# Editing a minibinder against a DinB-like domain-containing protein

The target is a DinB-like domain-containing protein from unclassified Spirochaetota.

Target sequence: MNIDSDKLSRILLGLITEAYDGPEDPRMTWFADNEPACGVLGTLEKLTAAEASAPFSPGDSAGAATHAGHLLFSLHLANRALRGENVHETAVWKDSWKYGTVDAAAWKTLLASLRAEYTALREAITAGLPWTDDMNFTGVFGQLAHGAWHLGAIRQGLGLIHTPART

Starting binder: SDDADLLRSTLRALVRVAARDQRLFQRALRVLVRLLNSDDDDPDARAIAERLLSFLRRIAADPGKPVSPEDEARFEAFADEVMEKYS

Backbone model:
């Protein structure tokens, strides 16, 4: 394929932005609904701590805070790996699912941390990564895939995935 | 361009496959990385990328079921061919 490094960075950045923040153009989406600020962060930041703590359904152990904590863990590892840290042998993935009930202070901290890690990832892509290093591409694209999957799970769990309304 | 649209479509299909089968996702991702690193004038790279997208769309089209052993074997043979070509 004839895609230079700058074009690849712009493509990945656009997709990452859609998955985590919301579509740059709500009429041309790849993952998210056709709404502004409907990415992971746009969805989560509208929730109170009580809403984020609620399991998605009876008998489910997971809610929005659970998914947010897992995404935070994953983004943090990716950003560490992009800085050259060896994260494979030290990662404790079971701890990534530890969030359930959060109070307002914990929820605010979790959201701020999640947005900080997302911002760091965007900055790394914008600064330019050597995409010939498949660890960089795998790490960044992995976060895109992971973000898009959790966006779907979160929005469905919150009842925000719906057939377009007729008016 | 056509190549940019092919990449966007491939990345979208890869995201859907990741929810289905992490092993096939990892193999498909490695194939895509090798295609992105191929020479600009490689006459085979676009055709291989289109074959990758076609397979990913087939897998993504049936989200409720495991990937069949036949589809898995066909993809592994394709991936081995690509990895050998660009070794």
């Amino acid at each position: 394929m004839n895609i230079d490094s700058d074009k690849l960075s712009r493509i990945l950045l656009g997709l990452i932005t859609e998955a985590y923040d919301g579509p740059e153009d709500p009429r041309m989406t790849w993952f998210a609904d056709n709404e502004p600020a409907c990415g992971v962060l746009g969805t989560l930041e509208k929730l109170t701590a009580a809403e984020a703590s609620a399991p998605f359904s009876p008998g489910d152990s997971a809610g929005a805070a659970t998914h947010a904590g897992h995404l935070l863990f994953s983004l943090h590892l990716a950003n560490r790996a992009l800085r050259g840290e060896n994260v494979h042998e030290t990662a404790v993935w079971k701890d990534s699912w530890k969030y359930g009930t959060v109070d307002a202070a914990a929820w605010k901290t979790l959201l701020a941390s999640l947005r900080a890690e997302y911002t760091a990832l965007r900055e790394a892509i914008t600064a330019g990564l050597p995409w010939t290093d498949d660890m960089n591409f795998t790490g960044v694209f992995g976060q895109l895939a992971h973000g898009a999957w959790h966006l779907g799970a979160i929005r469905q769990g919150l009842g925000l995935i719906h057939t377009p309304a007729r008016t | 361009s056509d190549d940019a649209d092919l990449l966007r479509s491939t990345l979208r299909a890869l995201v859907r496959v990741a929810a289905r089968d992490q092993r096939l996702f990892q193999r498909a991702l490695r194939v895509l990385v090798r295609l992105l690193n191929s020479d600009d004038d490689d006459p085979d790279a676009r055709a291989i990328a289109e074959r990758l997208l076609s397979f990913l769309r087939r897998i993504a089209a049936d989200p409720g079921k495991p990937v069949s052993p036949e589809d898995e074997a066909r993809f592994e043979a394709f991936a081995d061919e690509v990895m050998e070509k660009y070794s």

All structures and outcomes here come from computation, not from measurement.

## L11M/R16Y/S38A

All told, the L11M/R16Y/S38A variant is predicted to bind more strongly than the starting design. In the binder's first helix, L11 touches target L15 and F141, while the flexible methionine also reaches target I11, L12 and F137. Y16 grazes target F31, where arginine had no lasting contact, and loop position 38 stays at the fringe of target M1. Fuller hydrophobic contact may explain the gain, though the edits are not separated. This candidate becomes the baseline, the design on which further edits are made.

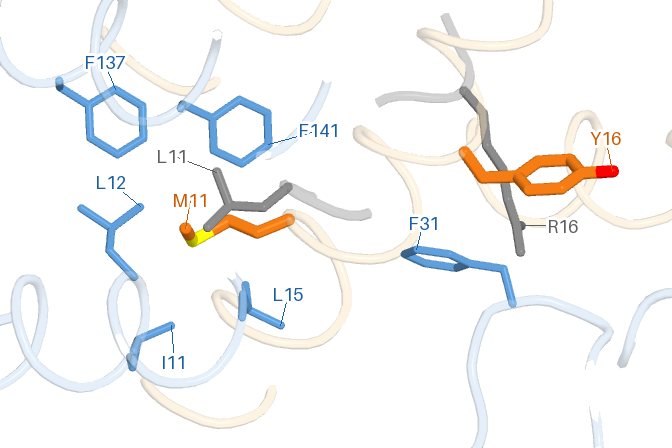
L11M and R16Y near target I11, L12, L15, F31, F137 and F141, with old side chains gray, new ones orange and target residues blue. The close-ups each come from a single predicted structure, whose polar contacts are dashed; some don't hold up in repeat predictions, and the text doesn't count them.

## V15I/A19Y

The V15I/A19Y variant is a weaker predicted binder than the baseline. In helix 1, isoleucine keeps valine's partners, target F31, F141, L144 and A145. Y19 rests against target A148 and W149 and hydrogen-bonds to their backbone, but binder L29 loses target T138. The added bulk may shift the binder, and both edits are dropped.

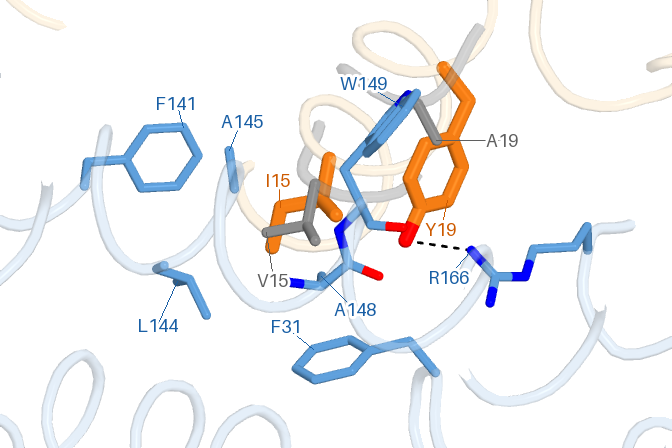
V15I and A19Y near target F31, F141, L144, A145, A148 and W149.

## L14A/L32K

For binding this target, L14A/L32K is computed to be highly unfavorable. Binder L14 in helix 1 and L32 in helix 2 lie against target F141 and F137, respectively. The candidate cannot be placed reliably on the target, so its contacts are unknown. Shrinking one leucine and replacing the other with a charge plausibly undermines this hydrophobic patch, and the baseline stands.

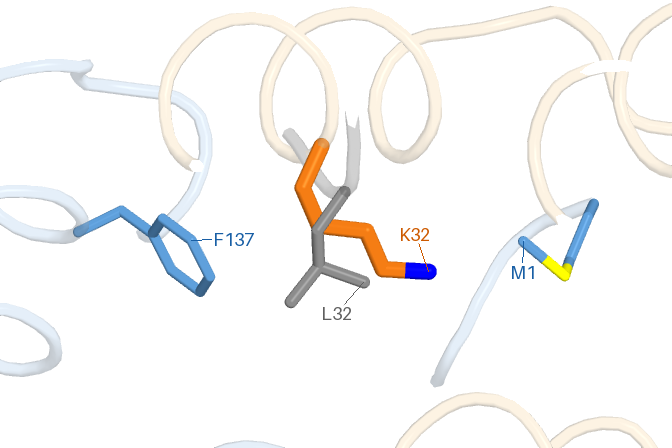
L32K with target M1 and F137.

## R8K/A13D/R51E

Modelling shows that R8K/A13D/R51E hurts binding. In helix 1, K8 keeps arginine's contact with target I11 and also meets W30. Binder positions 13 and 51 have no persistent partner before or after, while binder M11 loses target F137. These contacts do not identify the responsible edit, and none is kept.

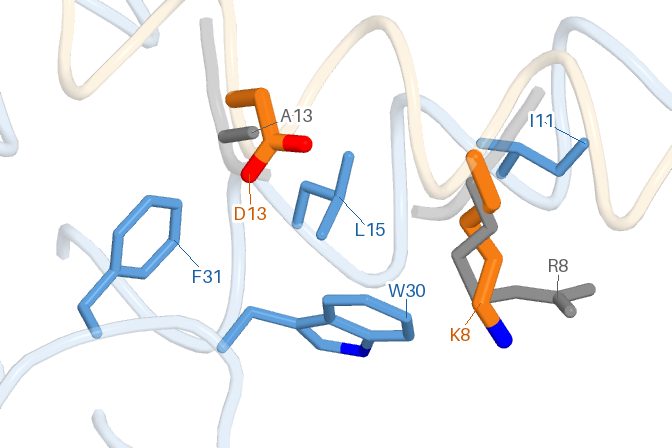
R8K and A13D near target I11, L15, W30 and F31.

## V33F

According to the prediction, the V33F variant binds better than the baseline. In helix 2, valine touches target D134 and F137. Phenylalanine keeps both and extends over the target's loop residues T132 and D133. The broad ring probably covers surface that valine cannot reach, and V33F joins the baseline.

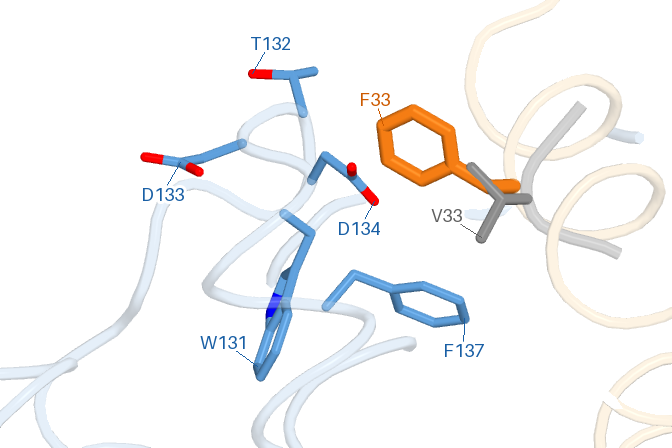
V33F beside target T132, D133, D134 and F137.

## R8V

Overall, the R8V variant is expected to bind the target more strongly. Binder R8 now lies against target I11 and W30, whereas valine touches only I11 in this model. A compact nonpolar side chain may suit these hydrophobic neighbors better than a long, charged one, even with less contact. The edit is carried forward.

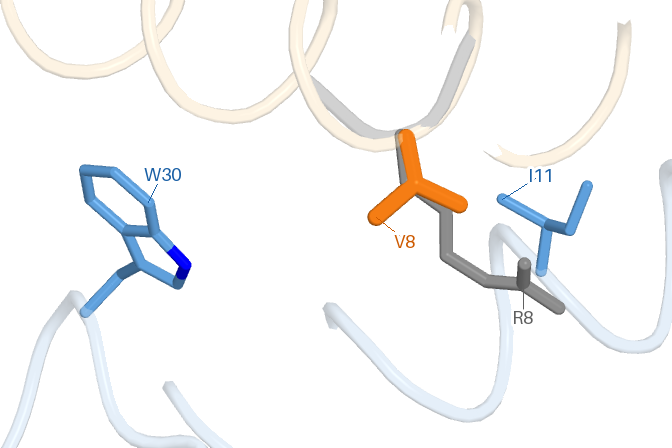
R8V beside target I11 and W30.

## R12V

The R12V variant is a stronger binder than the baseline in the model. One turn further along helix 1, arginine meets target L15 and W30, while valine sits against W30 and F31. This aromatic pair likely favors a small hydrophobic partner that needs no water around it. R12V is kept.

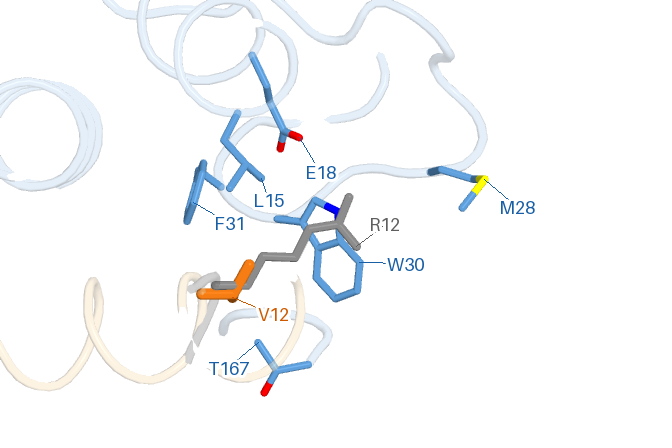
R12V near target L15, W30 and F31.

## L7F

Against this target, L7F is predicted to be unfavorable. Leucine, early in helix 1, contacts target M1 and I3, and phenylalanine adds target L8 and F137. Binder L36 also gains target L8, but binder M11 loses F137. The ring may intrude on space that the methionine uses better, so the baseline is unchanged.

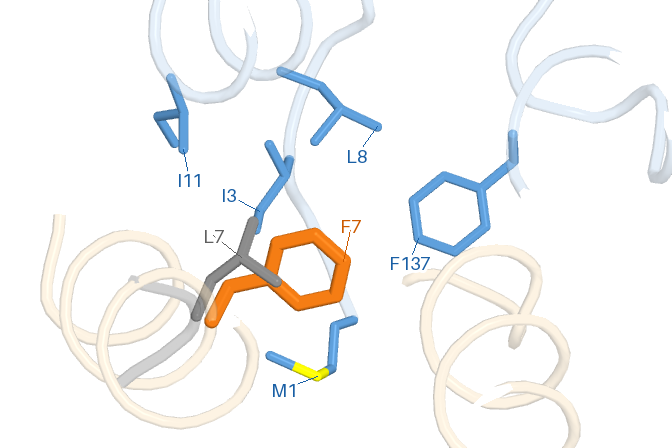
L7F among target M1, I3, L8 and F137.

## L7V/A13H

When binding is computed for L7V/A13H, the pair helps. Binder V7 keeps target I3 but gives up M1, and H13 brushes target T167, where alanine had no regular partner. At the binder's N-terminus, S1 gains a backbone hydrogen bond to target N2, while D2 touches N2 and forms a salt bridge with target K7. A smaller residue at 7 may let this end settle, although H13 could also contribute. Both edits enter the baseline.

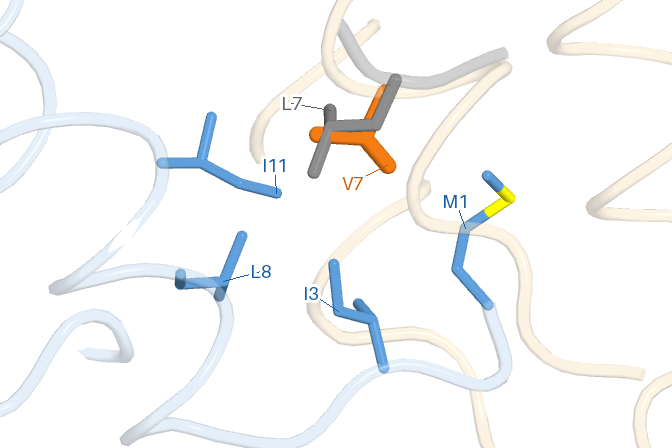
L7V near target M1, I3, L8 and I11.

## L29V

By the prediction, the L29V variant binds about as well as the baseline. Either side chain reaches from helix 2 to target F137, T138 and F141. The shorter hydrophobic residue appears sufficient but offers no clear advantage, so L29 stays.

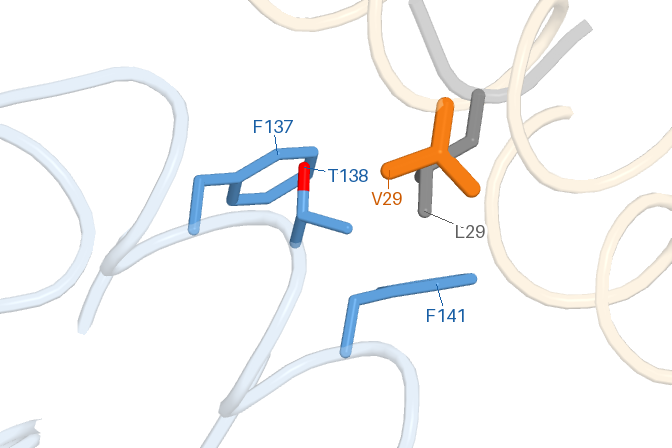
L29V facing target F137, T138 and F141.

## V15S/F33M/D40E

Taken together, V15S/F33M/D40E makes the modelled binding far weaker. Binder S15 keeps target F31 and A145 but loses F141 and L144, and M33 no longer covers target T132 and D133. Loop residue E40 touches target N2, which aspartate only skimmed, while binder S1 and D2 lose their links to target N2 and K7. Thinner hydrophobic coverage at both 15 and 33 is a likely cause, and the candidate is set aside.

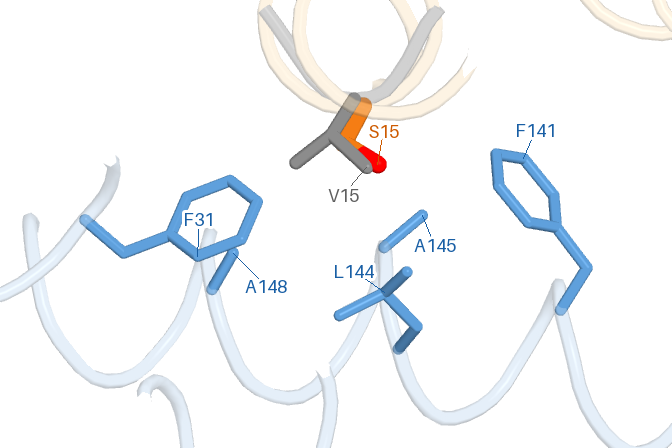
V15S near target F31, F141, L144 and A145.

## N37Y

The N37Y variant is expected to be a weaker binder than the baseline. At the end of helix 2, asparagine touches target T132. Tyrosine keeps this contact, leans on target W131 and hydrogen-bonds to its backbone. Binder L35 gains target M1, but binder A45 loses it and binder L32 loses target F137. Making room for the ring may cost more than it returns, and N37 remains.

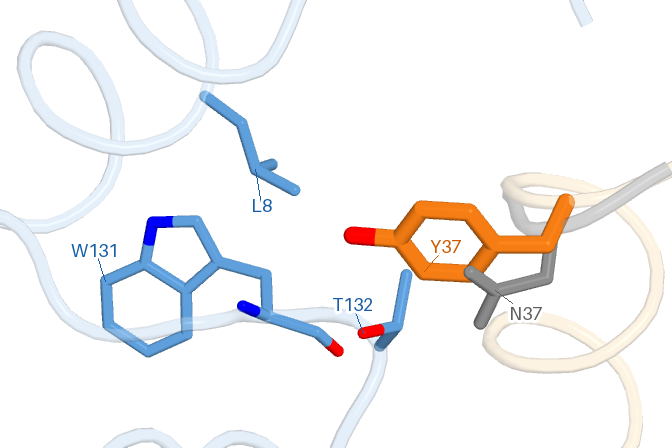
N37Y beside target W131 and T132.

## A4W

On this target, A4W has essentially no predicted effect. Near the start of helix 1, alanine touches target K7, and tryptophan spreads onto R10 and I11 as well. Binder V7 gains target I11, while binder A38 loses a backbone hydrogen bond with target M1. The gains and losses may cancel, and the edit is not adopted.

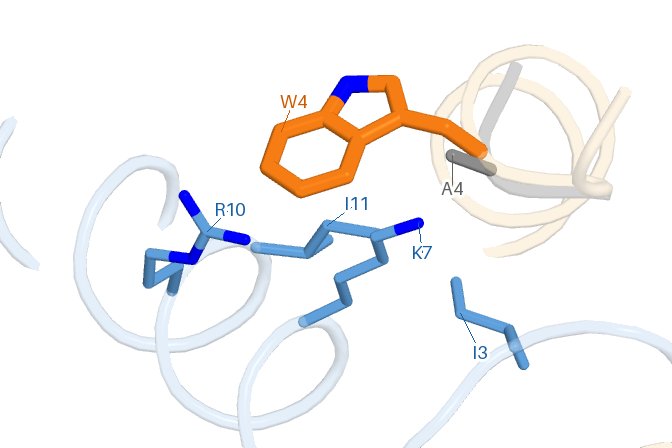
A4W alongside target K7, R10 and I11.

## M11Q

In the computed comparison, M11Q hurts binding severely. Methionine reaches from helix 1 to target L12, L15, F137 and F141, whereas glutamine retains only L15 and F141. Binder D2 and D3 also lose contacts with target N2. The two side chains are similar in length, so the likely problem is a polar amide in a nonpolar pocket. M11 stays.

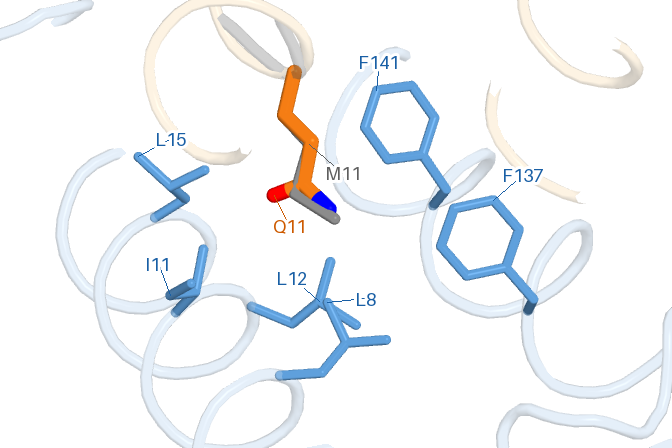
M11Q among target L12, L15, F137 and F141.

## V12Y

The prediction has the V12Y variant binding worse than the baseline. Tyrosine meets the same target residues as valine, W30 and F31. At the N-terminus, binder D3 gains target I3 and binder V7 gains target M1, but S1 and D2 lose their links to target N2 and K7. A bulky residue at 12 may nudge helix 1 out of position, and valine is retained.

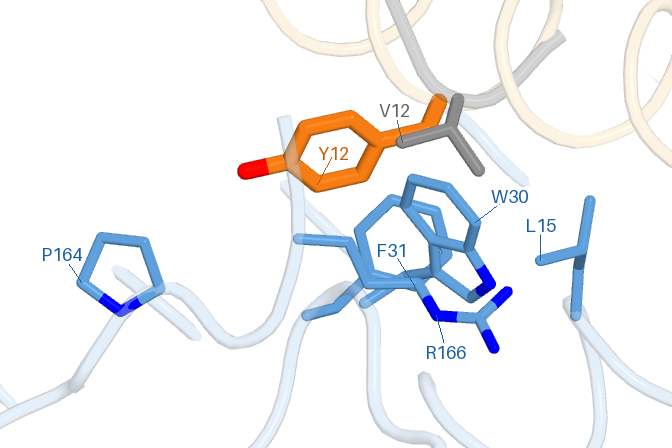
V12Y near target L15, W30 and F31.

## V15R/Y16L/D39H

Altogether, the V15R/Y16L/D39H variant is predicted to bind far more weakly. Binder R15 reaches target A148 but loses F141 and L144. Binder Y16 had rested on target F31 and hydrogen-bonded to the backbone of W30, whereas leucine only grazes target W149. Loop position 39 stays marginal to target M1, and the binder's N-terminus loses hydrogen bonds to target N2. A charge in valine's hydrophobic site and the missing tyrosine could each contribute, and the edits are discarded.

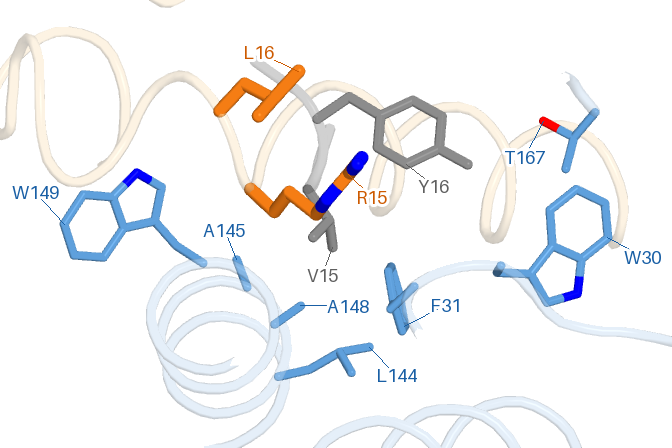
V15R and Y16L near target W30, F31, L144, A145, A148 and W149.

## The final design

The best design carries L7V/R8V/L11M/R12V/A13H/R16Y/V33F/S38A. It is predicted to bind far better than the starting design, and its interface is modelled with confidence.

Final binder: SDDADLVVSTMVHLVYVAARDQRLFQRALRVLFRLLNADDDDPDARAIAERLLSFLRRIAADPGKPVSPEDEARFEAFADEVMEKYS

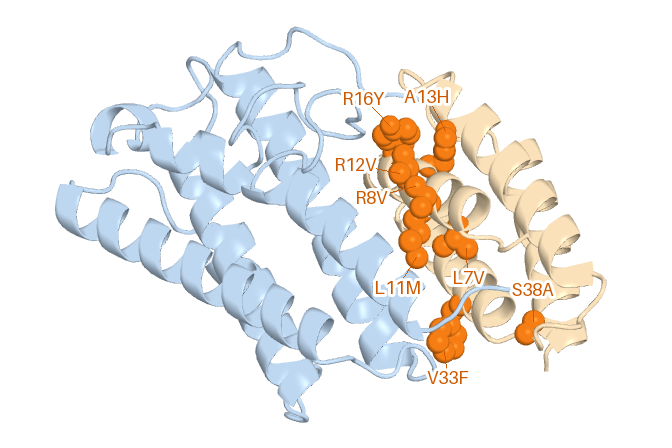
The final complex, with the target pale blue, the binder pale orange and side chains that differ from the start as orange spheres.

## What this target wants from a binder

The predictions favor hydrophobic coverage of the target's helical face around L12, L15, F137 and F141. Binder M11 is central and strongly preferred over glutamine. Binder L14, V15, F25, L29, L32 and L36 fill out the patch, with valine tolerated at 29. Every candidate that puts a polar or charged residue at 11, 15 or 32 fares far worse, although only position 11 is tested alone.

Toward target I11, W30 and F31, the models prefer valine to arginine at binder positions 8 and 12. They also favor phenylalanine at 33, over target T132 to F137. Binder V7 and Y16 belong to successful combinations, with their individual contributions unresolved.

The predictions argue against large rings at binder positions 7, 12 and 37. They also suggest preserving the polar links from the binder's N-terminus to target N2 and K7, which several weaker candidates lose. Added contacts bring no predicted gain in several candidates that give up existing ones elsewhere.